Q: The target is tRNA 2-thiouridine synthesizing protein A from Desulfonatronum: MEILTMETRTMQETHPSEWEFDEEFDGGEETCGRVIINLYTYLLPMPPGTKVLLISKDPAAHIEFPAWCRMTKNTLLDKRHPYYLIEYKPELKKE

The starting binder is a nanobody: EVQLQASGGGLVQAGGSLRLSCAASGSTSLIDYYAWYRQSPGKERELVAKSEGGIKTYADSVKGRFTISNDAAKNTVDLQMNSLKPEDTAVYYCNAGLRREFGGYRVARKVWGQGTQVTVSS

A model of the two together, with the target as the first chain:
Amino acid sequence: MEILTMETRTMQETHPSEWEFDEEFDGGEETCGRVIINLYTYLLPMPPGTKVLLISKDPAAHIEFPAWCRMTKNTLLDKRHPYYLIEYKPELKKE
Amino acid sequence: EVQLQASGGGLVQAGGSLRLSCAASGSTSLIDYYAWYRQSPGKERELVAKSEGGIKTYADSVKGRFTISNDAAKNTVDLQMNSLKPEDTAVYYCNAGLRREFGGYRVARKVWGQGTQVTVSS
Repeated sequence: MEILTMETRTMQETHPSEWEFDEEFDGGEETCGRVIINLYTYLLPMPPGTKVLLISKDPAAHIEFPAWCRMTKNTLLDKRHPYYLIEYKPELKKE
Repeated sequence: EVQLQASGGGLVQAGGSLRLSCAASGSTSLIDYYAWYRQSPGKERELVAKSEGGIKTYADSVKGRFTISNDAAKNTVDLQMNSLKPEDTAVYYCNAGLRREFGGYRVARKVWGQGTQVTVSS
């Protein structure tokens, strides 16, 4: 019976294995606008320098997330759709 | 508040075997996946094996030689390393992803264990 062969598979090329991150945020197929709002809120309590692997299957992600990073001053460290590696950099300590 | 403790490293001759073990404690019901990573001096840390939802994946460099296994009852994940080569020499780290939900989205936080040294002499 070959039932057990389903439990072992070759590593799939999803994101580069050298990417280091602290958090994963799976935006799935939701629109970038909704993902951005929730990602922003998710990151608010986190320390500066937190690295998040964002997953977004929205076809617009390859344009929208780099733009969001530029606007908010978060660093887009690398991308390979649907994966985006972002370093959280809140501008400055806030009052 | 999940803590991971890795063990089983050591010195072994090429062609030999080692079994690494990682014990999880704390809020272990949150654990979504286990993984083993390794890092050689001067190189970036790389994924070696991952176990998620019963699906096991391996780096090409270790495929067929290494086997990841987990025991949910004991909250452990092991890495059986066979046919070891000098290039497998590295510090090995176990890793767990803790599943949570945020606003209807799936999110996960990585937790790392202390590294354990594996040295394979030729």

With both chains numbered sequentially, rather than by an antibody scheme, where do they meet?

A: Binder CDR3 runs along target residues 21 to 27, making backbone hydrogen bonds to Asp22, Glu24 and Asp26. Its Phe102, Tyr105 and Val107 cover a patch that includes target Phe25 and helix residues Asn38, Thr41 and Tyr42. All structures and binding outcomes here are predicted, not measured.

Q: How does the binder fare with A59V/Y105R/R106Y/R109E?

A: It ranks far worse, with no reliable placement. Binder Tyr105 lies against target Phe25, Gly27, Glu30, Val35 and Asn38, a surface that may need a ring. Binder Glu109 could also repel target Glu23.

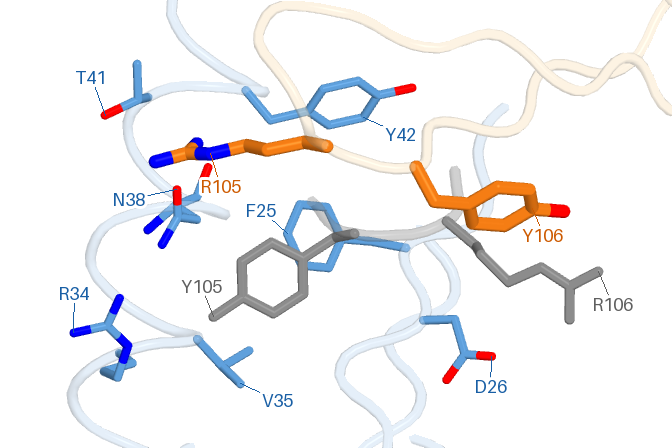
Y105R/R106Y overlaid on the parent's pose near target Phe25, Asp26 and Asn38, with old side chains gray, new ones orange and target residues blue. The close-ups each come from a single predicted structure, whose polar contacts are dashed; the text counts only contacts that most of the models share.

Q: And Y33M/T57S/Y105D/V107T?

A: This mutant is far inferior by the score, and its pose is uncertain. It removes the group on binder Tyr33 that hydrogen-bonds to target Glu24, and swaps Tyr105 for a carboxylate that probably suits this acidic region poorly.

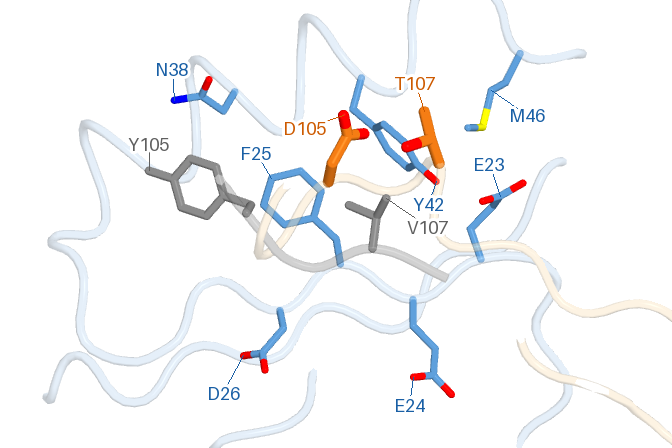
Y105D/V107T overlaid on the parent's pose near target Phe25, Asn38 and Tyr42.

Q: What about G54I/I55V/Y58D/R109K?

A: It ranks about level, so the parent stays. Binder Lys109 keeps the positive charge and the contact with target Glu23. In CDR2, Val55 loses isoleucine's contact with target Arg9, apparently at little cost.

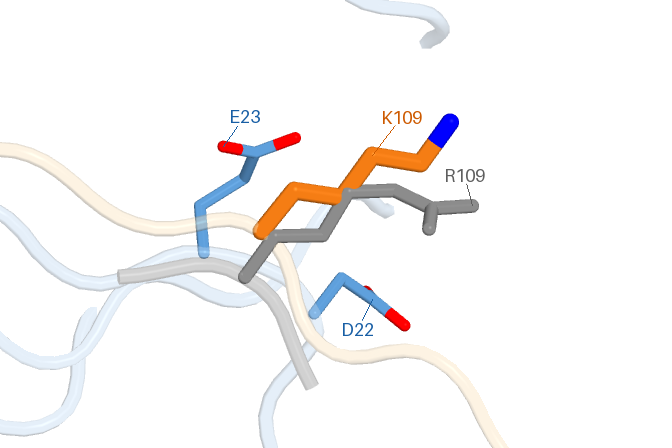
R109K beside target Asp22 and Glu23.

Q: What does R106K/V107T/A108L/K110Q do?

A: It ranks better and becomes the parent. The backbone bonds survive, binder Thr107 still meets target Phe25 and Tyr42, and the larger Leu108 rests against target Glu24. Binder Gln110 adds a hydrogen bond to the backbone of target Phe21, which may help, though no edit is isolated. The pose shifts, releasing binder Tyr33 and Ile55 from the target.

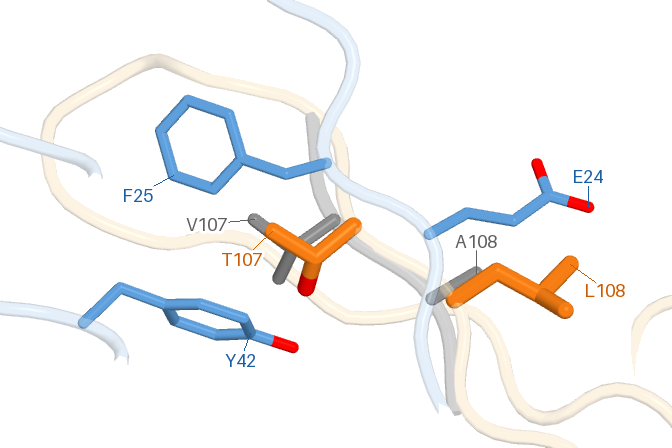
A108L/V107T beside target Glu24, Phe25 and Tyr42.

Q: From there, Y58F/Y105L/T107S/R109W?

A: These edits are expected to hurt badly, and no dependable pose emerges. Losing the binder's ring at 105 and methyl at 107 plausibly leaves target Phe25 less well covered.

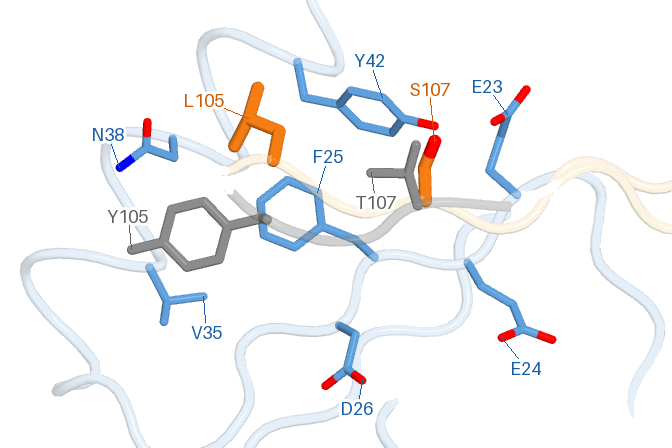
Y105L/T107S overlaid on the parent's pose near target Phe25, Asn38 and Tyr42.

Q: How about I55V/Y58K/K106L/L108Q?

A: It ranks far worse and cannot be placed with confidence. Binder residues 106 and 108 bond to target Asp26 and Glu24 through backbone atoms, which these edits retain, so the contacts offer little explanation. Losing lysine's charge near the acids may matter.

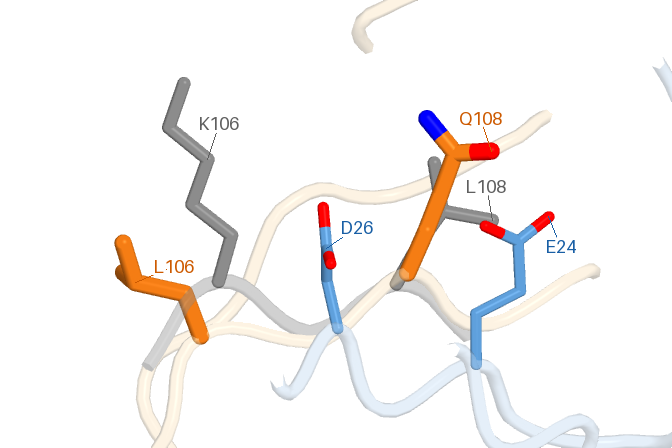
L108Q/K106L overlaid on the parent's pose near target Glu24 and Asp26.

Q: And K50R/T57M/Y58R/T107A?

A: The mutant is inferior by the score. In a shifted pose, binder Met57 reaches target Arg9 and Thr14, Arg58 hydrogen-bonds to target Thr8, and Arg100 forms a salt bridge with target Glu23. But binder Ala107 loses target Phe25, and Gln110 loses its bond to target Phe21, which may outweigh those gains.

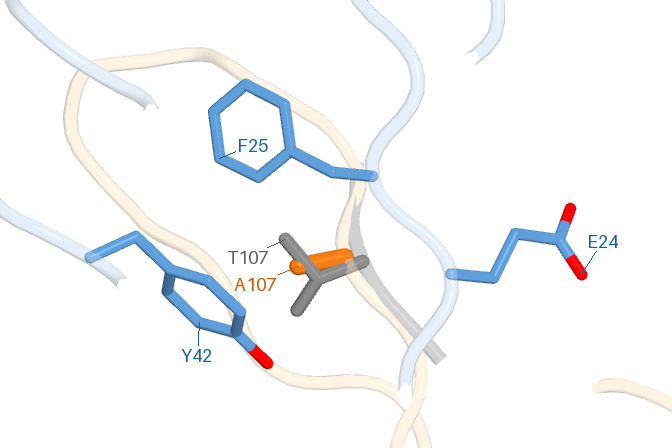
T107A beside target Glu24, Phe25 and Tyr42.

Q: What happens with K50T/T57R/F102M/Y105Q?

A: It ranks far worse, without a trustworthy pose. Both binder rings over the helix, including Phe102 against target Thr41 and Tyr42, become flexible chains that probably fit less snugly.

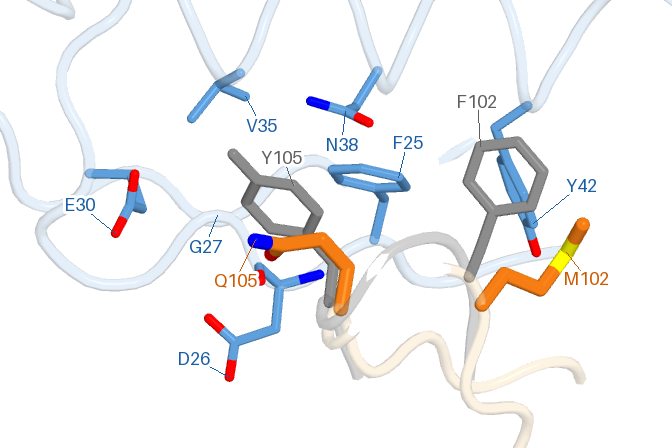
Y105Q/F102M overlaid on the parent's pose near target Phe25, Asn38 and Tyr42.

Q: Consider Y58W/F102I/G103D/Y105F.

A: This set is expected to hurt. The pose shifts, and binder Ile102 keeps target Tyr42 but loses Thr41. Binder Phe105 retains tyrosine's contacts and adds target Arg34, which Asp103 only grazes. The smaller side chain at 102 or the missing hydroxyl at 105 could be responsible.

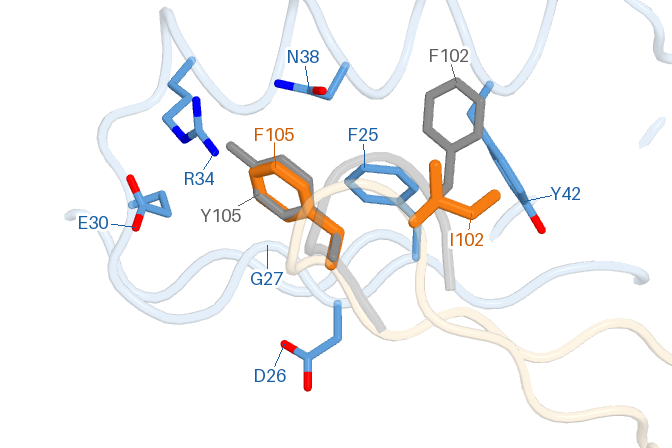
Y105F/F102I beside target Phe25, Arg34, Asn38 and Tyr42.

Q: And T57P/Y58F/F102L/L108I?

A: By the score it is far inferior. Binder Ile108 preserves the contacts with target Glu24, and Pro57 meets target Met11. However, binder Leu102 misses target Thr41, and the shifted pose costs Gln110 its bond to target Phe21, both plausible contributors.

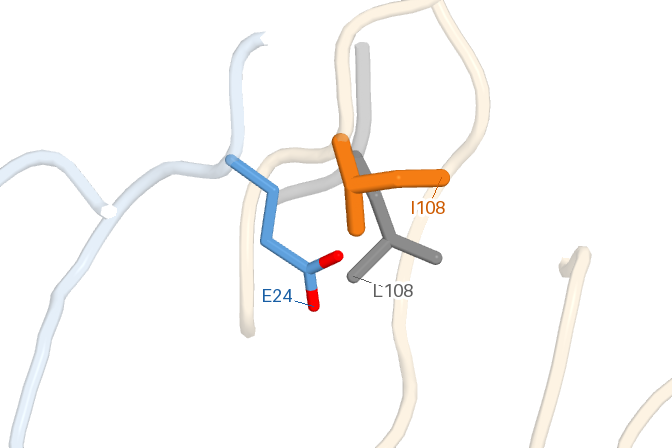
L108I beside target Glu24.

Q: How does T57S/Y58F/F102G/T107I compare?

A: It ranks far worse, and its position on the target is unclear. Binder Gly102 has no side chain to cover target Thr41 and Tyr42, while Ile107 might crowd target Phe25.

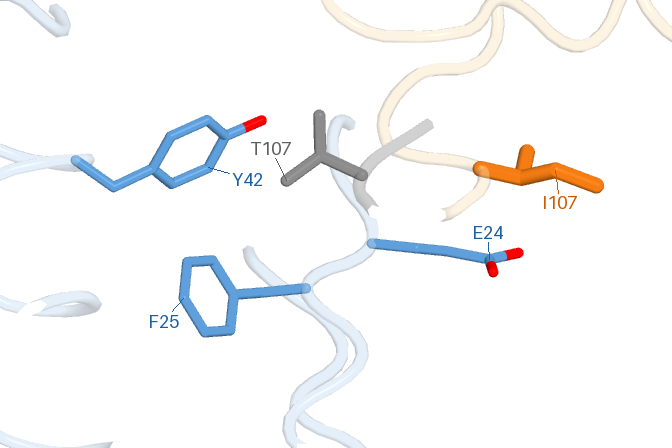
T107I overlaid on the parent's pose near target Phe25 and Tyr42.

Q: What of E52D/Y105Q/T107V/L108D?

A: A large drop in rank follows, with no credible pose. Binder Val107 is already present in the starting design, so likelier causes are the lost ring at 105 and Asp108 bringing negative charge beside target Glu24.

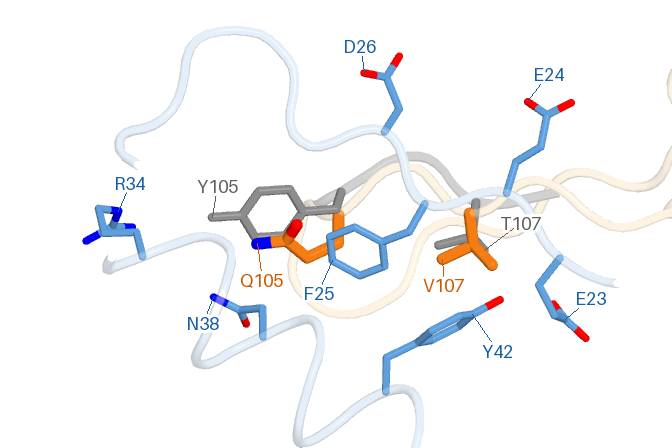
Y105Q/T107V overlaid on the parent's pose near target Phe25, Asn38 and Tyr42.

Q: And K50M/I55V/T107S/R109K?

A: The mutant is far inferior by the score, and its placement is unresolved. I55V and R109K both appear in the earlier neutral mutant, which points tentatively to the binder's lost charge at 50 or to Ser107 offering less surface to target Phe25 and Tyr42.

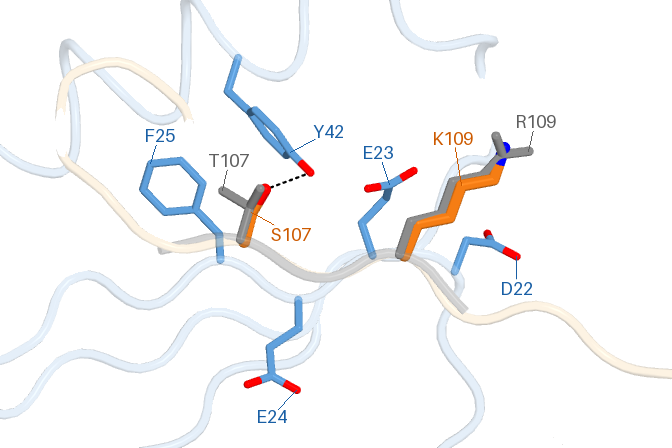
T107S/R109K overlaid on the parent's pose near target Glu23, Phe25 and Tyr42.

Q: What does Y33F/K56A/L98V/G103L do?

A: It is superior by the score and becomes the parent. Binder Phe33, Ala56 and Val98 make no steady target contact, and Leu103 only brushes target Asn38. The pose shifts, and binder Tyr105 gains a hydrogen bond to target Glu30. The benefit may therefore be indirect, through how CDR3 sits, and no single edit can be credited.

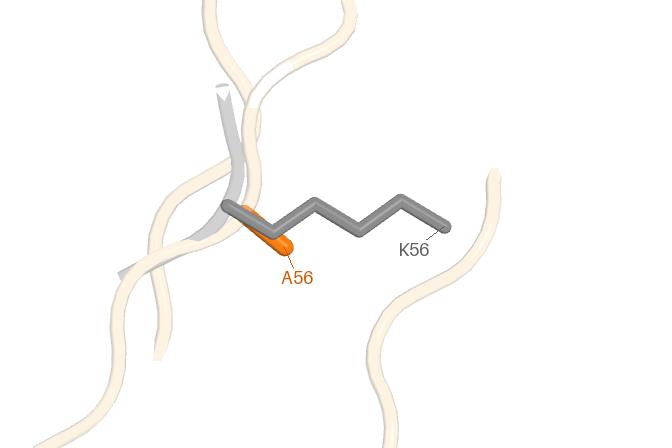
K56A, with the previous binder overlaid on the new pose and no target residue close enough to draw.

Q: From there, F102W/L103A/Y105L/L108R?

A: It ranks far worse. Binder Trp102 extends to target Phe25 and Asn38, and Arg108 forms a salt bridge with target Glu24. Yet binder Leu105 loses target Gly27 and Glu30, along with tyrosine's hydrogen bonds to Glu30 and Asn38. As the pose shifts, binder Gln110 also releases target Phe21. The new contacts apparently cannot compensate.

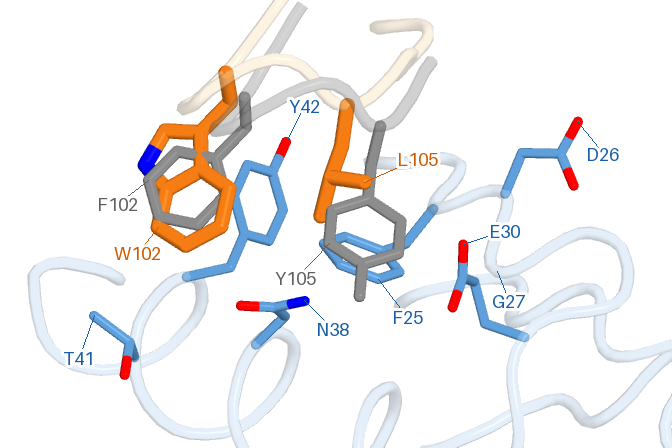
Y105L/F102W beside target Phe25, Glu30, Asn38 and Tyr42.

Q: And L103H/Y105F/T107S/L108F?

A: These edits are expected to hurt greatly. Binder His103 and Ser107 hydrogen-bond to target Asn38 and Tyr42, respectively. Binder Phe105 makes broad contact but has no hydroxyl for target Glu30 and Asn38, a possible cause. The shifted pose also breaks binder Arg45's salt bridge with target Glu20 and Gln110's bond to target Phe21.

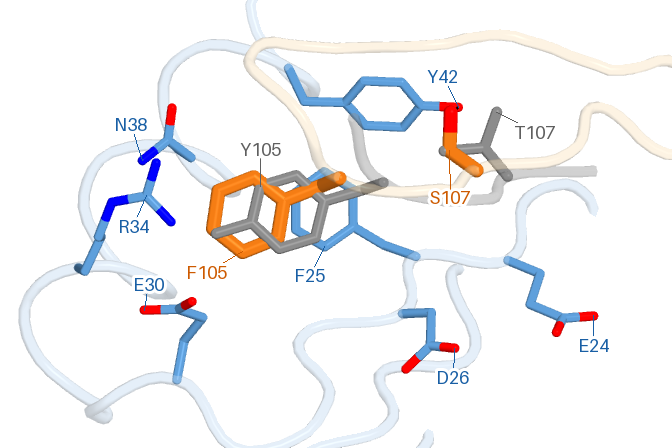
Y105F/T107S beside target Phe25, Glu30, Asn38 and Tyr42.

Q: Which design is best overall?

A: The one combining R106K/V107T/A108L/K110Q with Y33F/K56A/L98V/G103L. It ranks far better than the start, with a moderately confident predicted interface.

Its sequence is: EVQLQASGGGLVQAGGSLRLSCAASGSTSLIDFYAWYRQSPGKERELVAKSEGGIATYADSVKGRFTISNDAAKNTVDLQMNSLKPEDTAVYYCNAGVRREFLGYKTLRQVWGQGTQVTVSS

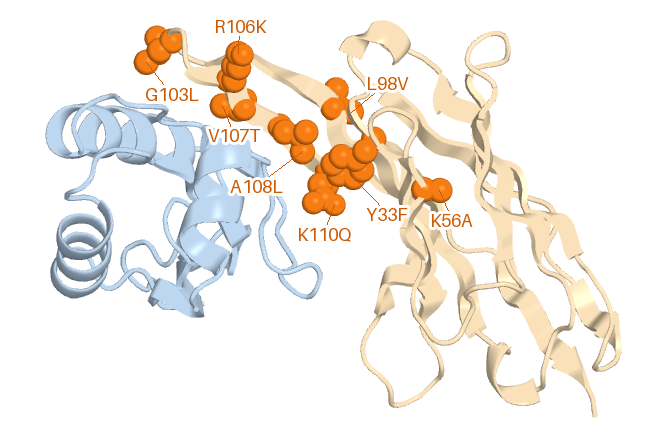
The final complex, with the target pale blue, the binder pale orange and side chains that differ from the start as orange spheres.

Q: What does this target want from a binder?

A: The predictions favor a CDR3 whose residues 106, 108 and 110 pair with the backbone of target Asp26, Glu24 and Asp22. Beside that strand, they favor binder Phe102 against target Thr41 and Tyr42, and Tyr105, with its ring on target Phe25 and its hydroxyl available to Glu30 and Asn38. Every mutant replacing either residue ranks worse, though always alongside other edits.

The favored binder also has a small branched side chain at 107, leucine at 108 and glutamine at 110 to reach the backbone of target Phe21. Positive residues at 45, 106 and 109 complement the target's acidic stretch. The predictions argue against acids facing that stretch, shrinking 107, and trading CDR3's contacts for new ones through CDR2.